# Design review: a minibinder against an HPt domain-containing protein

The target was an HPt domain-containing protein from Eubacteriales.

Target sequence: MGLFEDLKQLDVDVDGGLKRIGGNEGLYKRLLNTFVKAMKAQQISPDFNTSDYEDVKEKAHAIKGTSGNLSITPVFEAYSQIMDLLRAEKPEEANEVLKKIIPVQDEIIACIEKYAE

Starting binder sequence: DEREFIERAVENDPDLVREVLVEEFARRDGESVEIEEFYALYKEEGGERAFEVYLKAPSGIYVLRFEVSEFVRLIRRVRRERQ

Co-folded model of the target and the binder:
């Protein structure tokens, strides 16, 4: 019924995230709130310009790093794949991955915001 | 000891530590960062003593890892440069 249980149901590796920071639940919650702000600031349009995507690469790199640092596994894995595809100059395939992760990441964001009061 | 030195610097002179973190982030990643807050976490694994420092920035959360002796040297260097 709490934030961490709901996040685990969304495949977030909460136990791994807590372990990285010594079990400090308060700090993890504060970092999760920062993750939400960062995701909103780094939004990538699912119809980004496939002929000019350096800005998309920068945003995807930031999201990959932040999600990895918090053990938000679904987002980290998707944005790792997006980064690999963009570096391979396959922006259309990267966009396909992006379209699939957006509803998942939005669900994770909504979960965190539900408890942020 | 060196861990306590770092923890005292973080507590008593966070702006100095922030300067160290900004300089090291730029050196390692080639970009500037605006650090809103940071959290220095001591870790000891396999006899290796280190700090993992979580940086809260508008663009996201970054982590810099410092071996303890390295972190002490960096803090002392910046402190000397201010004087």

All structures and binding outcomes here were computed, not measured.

## A57G

The binder bearing A57G was predicted to engage the target less tightly than the starting design, which remained the baseline. Binder A57, on strand 2, had grazed target T34, whereas glycine kept no lasting contact. Losing the methyl group may have removed a little packing or made the strand too flexible.

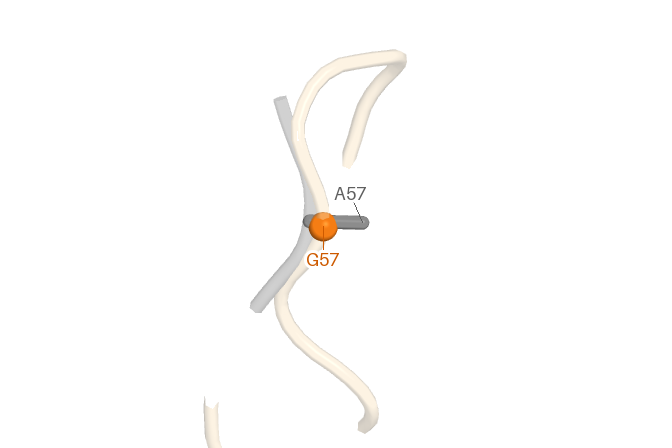
A57G, with the old side chain gray and the new orange; target residues, blue in close-ups, are too distant to appear here. Here and below, any dashes link polar atoms that lie close in one sampled model; some don't hold up in repeat predictions, and the text doesn't count them.

## Y54F and I61R

The sequence containing Y54F and I61R bound far more loosely in the prediction and was dropped. Binder Y54 on strand 2 had rested against target I21 and L31. Binder I61 on strand 3 had nestled among target L31, T34, T66 and L70, with backbone hydrogen bonds to T66 and N69. The mutant could not be placed reliably. A long, charged arginine plausibly suited that largely nonpolar pocket poorly, although it was never tried alone.

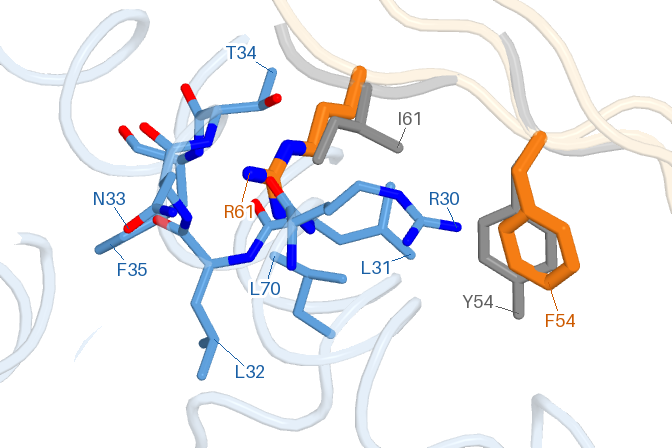
I61R and Y54F laid onto the baseline pose, with target residues including L31, T34, F35 and L70.

## S59I and I61T

Predicted affinity with S59I and I61T was severely compromised, and neither change was kept. Binder S59, in a loop, had made a backbone hydrogen bond to target Q42, but the mutant had no dependable binding arrangement. Threonine may have been too polar for the pocket around binder position 61, or isoleucine too bulky for the loop.

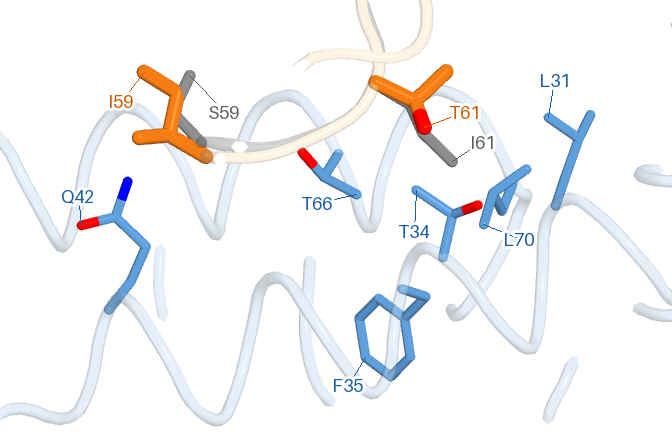
I61T and S59I superimposed on the baseline pose, with target L31, T34, F35, Q42, T66 and L70.

## P58I

The P58I mutant was modelled to engage the target far less tightly than the baseline and was discarded. Binder P58 had only brushed target A38 and A41, yet replacing it left the whole pose uncertain. Such light contacts did not explain the loss; proline's rigid ring may have shaped the loop leading into strand 3.

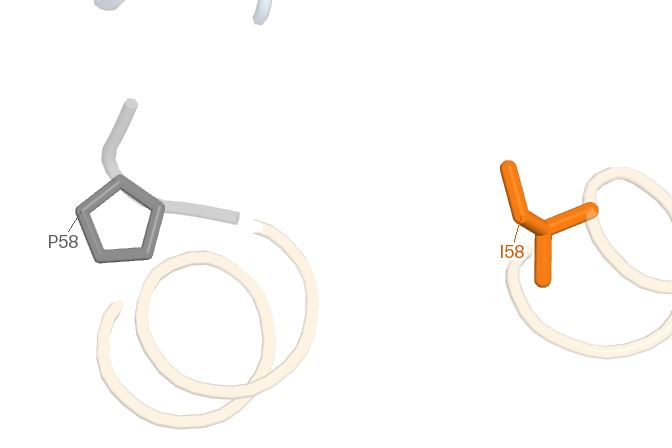
P58I laid onto the baseline pose, with no target residue near enough to draw.

## K43E and K56R

The sequence containing K43E and K56R was predicted to bind more loosely, so the baseline stood. Binder K43 on strand 1 had hydrogen-bonded to the backbone of target R20, and binder K56 on strand 2 had leaned on target T34. No trustworthy pose emerged for the mutant. Glutamate cannot replace lysine as a hydrogen-bond donor, which offered one explanation, but the arginine could also have contributed.

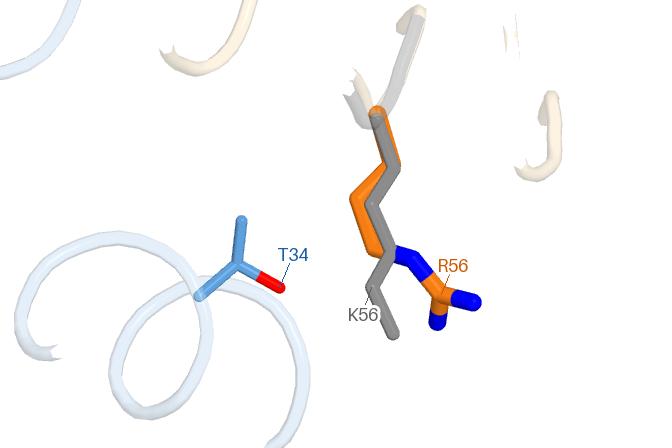
K56R beside target T34.

## Y54N and G60Q

Computed affinity with Y54N and G60Q fell sharply, and the pair was set aside. The mutant's position on the target was unresolved. Asparagine probably could not cover target I21 and L31 as the ring of binder Y54 had. Binder G60 had skimmed target A38 and T66, where glutamine may have lacked room. Either change could have been responsible.

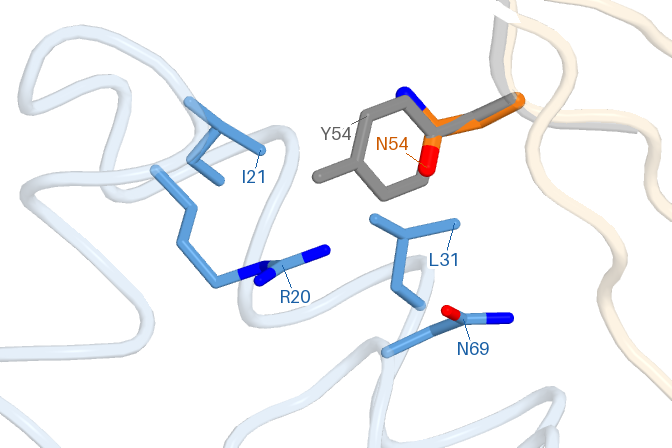
Y54N overlaid on the baseline pose, with target R20, I21, L31 and N69.

## E52S

The binder bearing E52S was expected to engage the target about as tightly as the baseline and was not adopted. Binder E52 on strand 2 had made only glancing contact with target R20, and serine made none that persisted. In this baseline there was apparently little to lose.

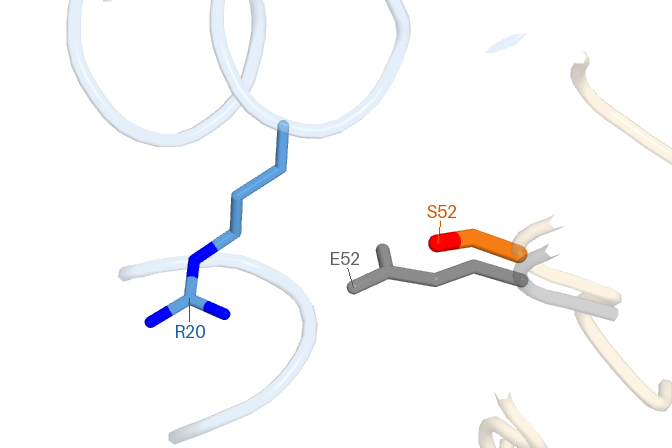
E52S near target R20.

## K56E

The sequence containing K56E was predicted to bind far more tightly and became the baseline. Binder K56 had simply lain against target T34. Glutamate packed against target R30, L31 and T34, formed a salt bridge with R30 and hydrogen-bonded to T34. The charge reversal likely turned repulsion from that arginine into attraction, while giving the threonine hydroxyl an acceptor. The earlier K56R, which kept the positive charge, could not have supplied this pairing.

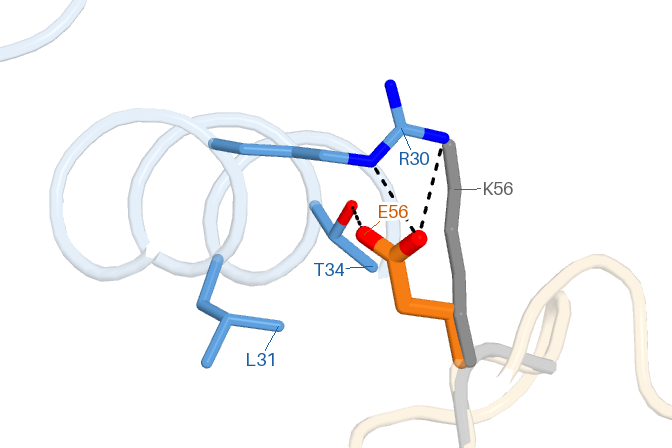
K56E with target R30, L31 and T34.

## I61V and Y62L

Predicted affinity with I61V and Y62L improved, and both joined K56E in the baseline. Binder V61 retained packing against target L31 and T34 and the backbone hydrogen bonds to T66 and N69, but traded packing on T66 for L70. Binder L62, like the tyrosine before it, only grazed target N69. Elsewhere, binder E52 gained a salt bridge with target R20, and binder Y54 settled against the same arginine.

Valine is smaller than isoleucine but still nonpolar, so it may have let the sheet seat differently while keeping the pocket filled. Because the changes came together, neither could take sole credit.

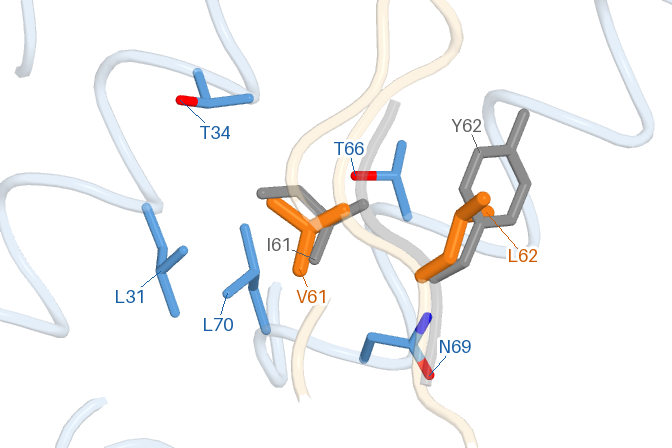
I61V and Y62L with target L31, T34, T66, N69 and L70.

## Y42H

The Y42H mutant engaged the target about as tightly as the baseline in the prediction, and Y42 stayed. Neither residue at this strand 1 position held a lasting target contact. Since side chains alternate along a strand, it probably faced away from the surface used by binder L41 and K43.

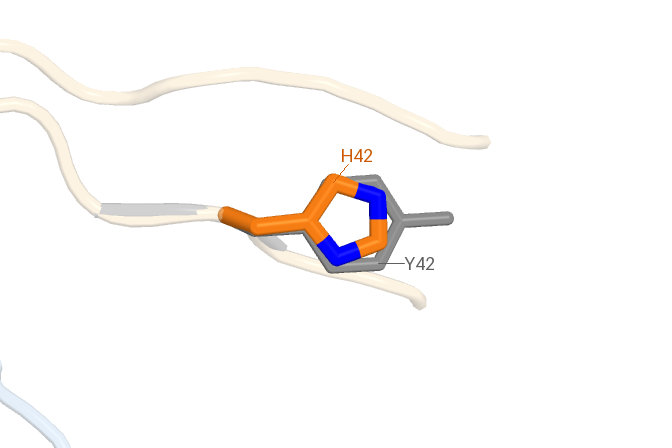
Y42H, with no target residue within drawing range.

## L62K

The sequence containing L62K bound with essentially unchanged computed tightness, so leucine was retained. Both side chains only brushed target N69. Tolerance of a charge suggested that the interface asked little of the side chain at binder position 62.

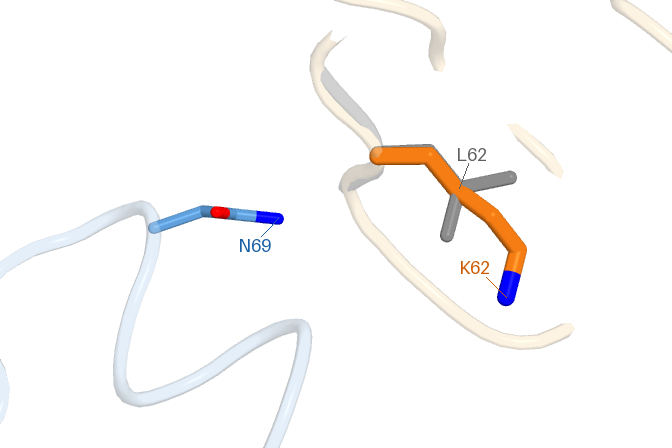
L62K beside target N69.

## G46K

Modelled affinity with G46K was effectively unaltered, and the baseline was kept. This binder loop position had no persistent target contact as glycine or lysine, so the added charge apparently found no partner.

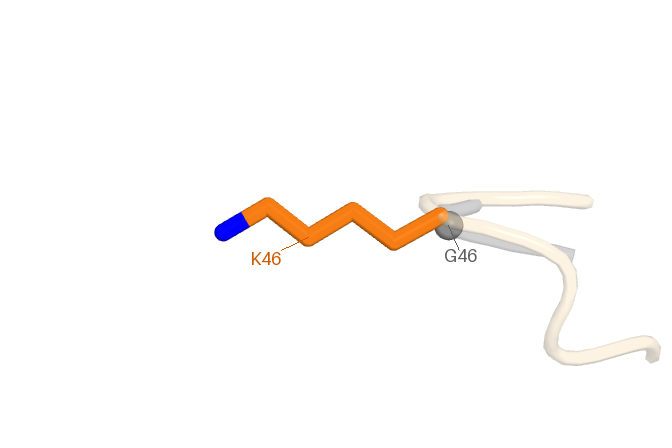
G46K, with no target residue close enough to show.

## G46K and Y54F

The binder bearing G46K and Y54F was predicted to hold the target about as tightly as the baseline, which stood. Binder position 46 again stayed clear of the target. Binder F54 lost tyrosine's hydrogen bond to target R20 but preserved packing against R20, I21 and L31. The ring therefore seemed more important than its hydroxyl. This also pointed toward I61R as the cause of the earlier loss alongside Y54F, although the baseline had since changed.

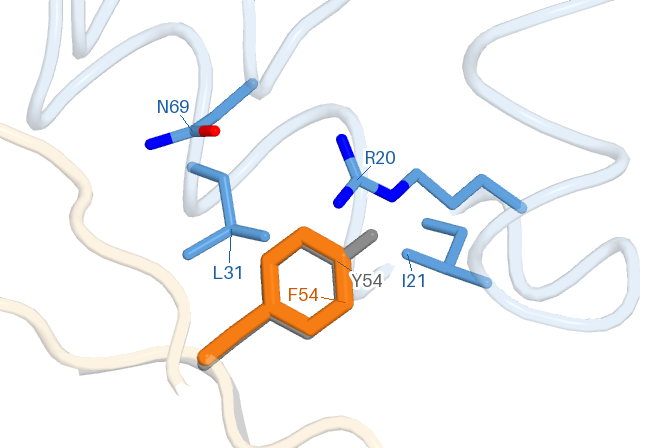
Y54F with target R20, I21, L31 and N69.

## E52S and V61I

The sequence containing E52S and V61I was computed to bind more loosely and was dropped. Serine removed the salt bridge to target R20, while isoleucine shifted packing from target L70 back to T66. Binder Y54 lost its hydrogen bond and packing with target R20, and binder E56 lost its packing on target R30. Binder K43 gained a hydrogen bond to the backbone of target K19, evidently without compensating.

E52S had been neutral before the salt bridge existed, but may have cost more here. The larger isoleucine may also have undone the sheet's seating; the effects were not separated.

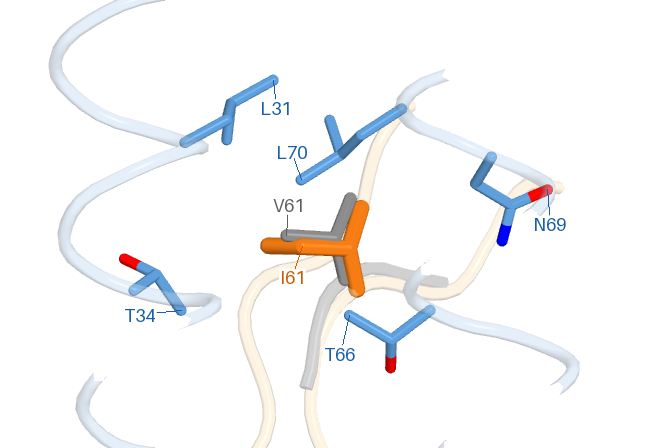
V61I with target L31, T34, T66, N69 and L70.

## S59T

Predicted affinity with S59T was about the same, and serine remained. The hydrogen bond to target Q42 survived, consistent with its use of the binder's backbone. The loop thus accepted a small branched residue, though this did not establish whether isoleucine alone would have fitted.

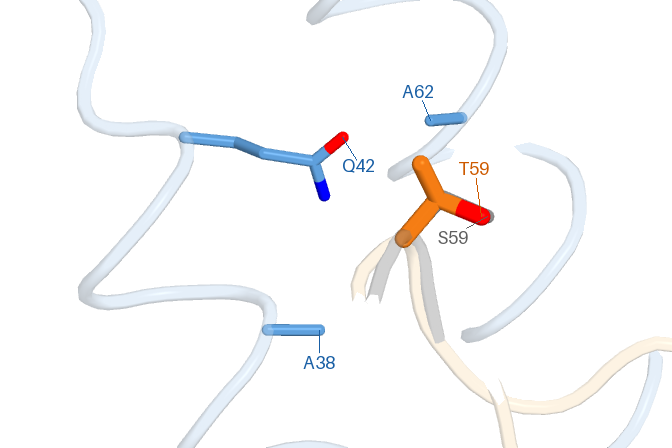
S59T with target A38, Q42 and A62.

## E31R

The E31R mutant was expected to engage the target about as tightly as the baseline and was not carried forward. Binder E31, in a loop, had made no stable target contact. Arginine reached target E58 and H61, presumably too lightly to matter.

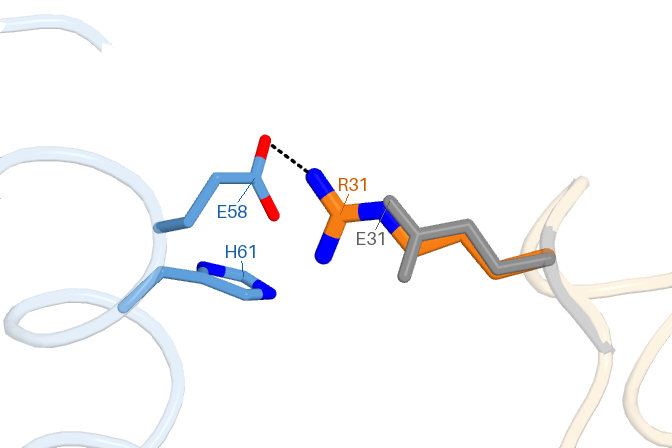
E31R near target E58 and H61.

## E37W and K43W

The sequence containing E37W and K43W bound more loosely in the prediction, and both strand 1 changes were rejected. Binder E37 had only grazed target R30, whereas W37 lay against L27 and R30. However, binder W43 lost lysine's hydrogen bond to the target R20 backbone and found no lasting replacement, and binder Y39 lost its hydrogen bond to target R30. The extra aromatic packing apparently did not repay the lost polar contacts, though neither change was isolated.

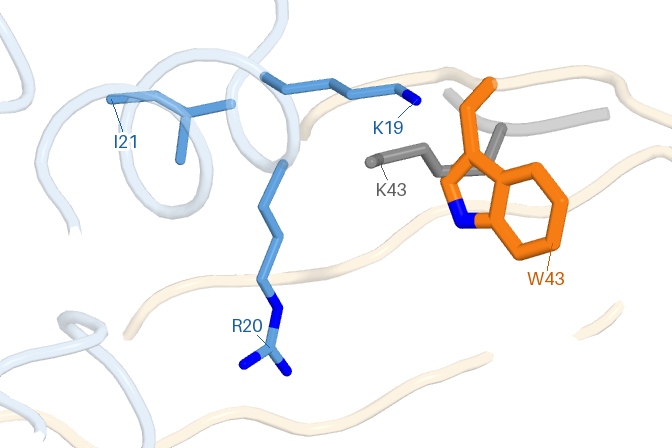
K43W with target K19, R20 and I21.

## E31R and E44V

Computed affinity with E31R and E44V was essentially unaltered, leaving the baseline in place. This time binder R31 formed a salt bridge with target E58, while binder position 44 had no steady contact before or after. A peripheral charge pair may have gained little over contact with water.

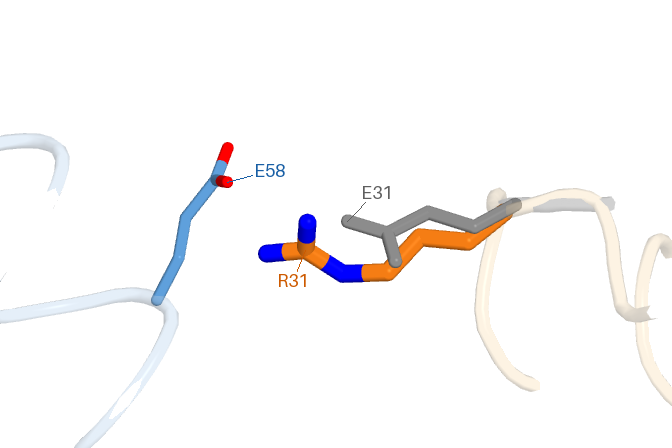
E31R with target E58.

## Y54W

The binder bearing Y54W was predicted to engage the target about as tightly as the baseline, so tyrosine stayed. Tryptophan kept the packing against target R20, I21 and L31 and extended to N69, but lost the hydrogen bond to R20. Like phenylalanine, it suggested that this patch accepted aromatic rings of different sizes.

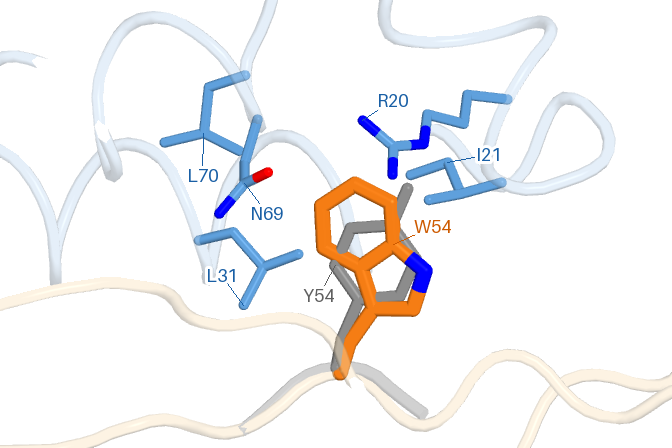
Y54W with target R20, I21, L31, N69 and L70.

## The design with K56E, I61V and Y62L

The best design carried K56E, I61V and Y62L. It was predicted to bind far more tightly than the start, with a confidently modelled interface.

Final binder sequence: DEREFIERAVENDPDLVREVLVEEFARRDGESVEIEEFYALYKEEGGERAFEVYLEAPSGVLVLRFEVSEFVRLIRRVRRERQ

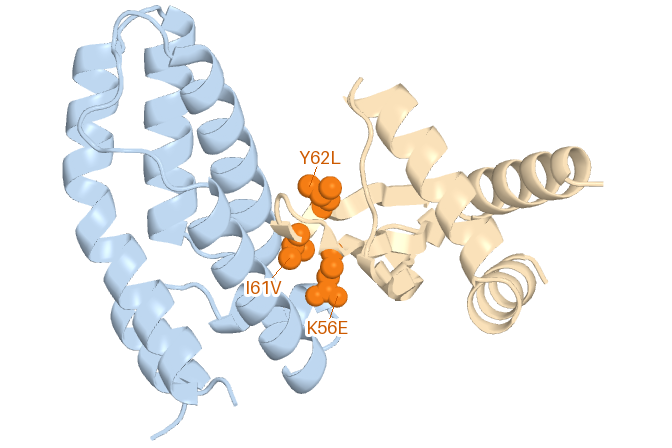
The final complex, with the target pale blue, the binder pale orange and side chains that differ from the start as orange spheres.

## What this target wanted from a binder

The predictions favored a sheet that covered target I21, L27, L31 and L70 with nonpolar groups and met target R20 and R30 with acidic ones. The clearest preference was for glutamate at binder position 56, pairing with target R30 and T34. Binder position 61 suited a compact nonpolar residue, with valine in the best design and backbone hydrogen bonds to target T66 and N69. Binder position 54 accepted tyrosine, phenylalanine or tryptophan.

Around this core, binder E52 paired with target R20, and binder K43 bonded to that arginine's backbone. Binder Y39 engaged target L27 and R30, binder L41 covered target I21, and binder V63 rested on target N69. Serine or threonine at binder position 59 preserved the backbone bond to target Q42.

The predictions also favored keeping binder A57, P58 and, less certainly, G60. Evidence from paired changes argued against charged or polar residues at binder position 61, a small polar residue at 54, glutamate or tryptophan at 43, and removing E52 once its salt bridge had formed. The changes tried at binder positions 31, 42, 44 and 46, and lysine at 62, offered no predicted gain.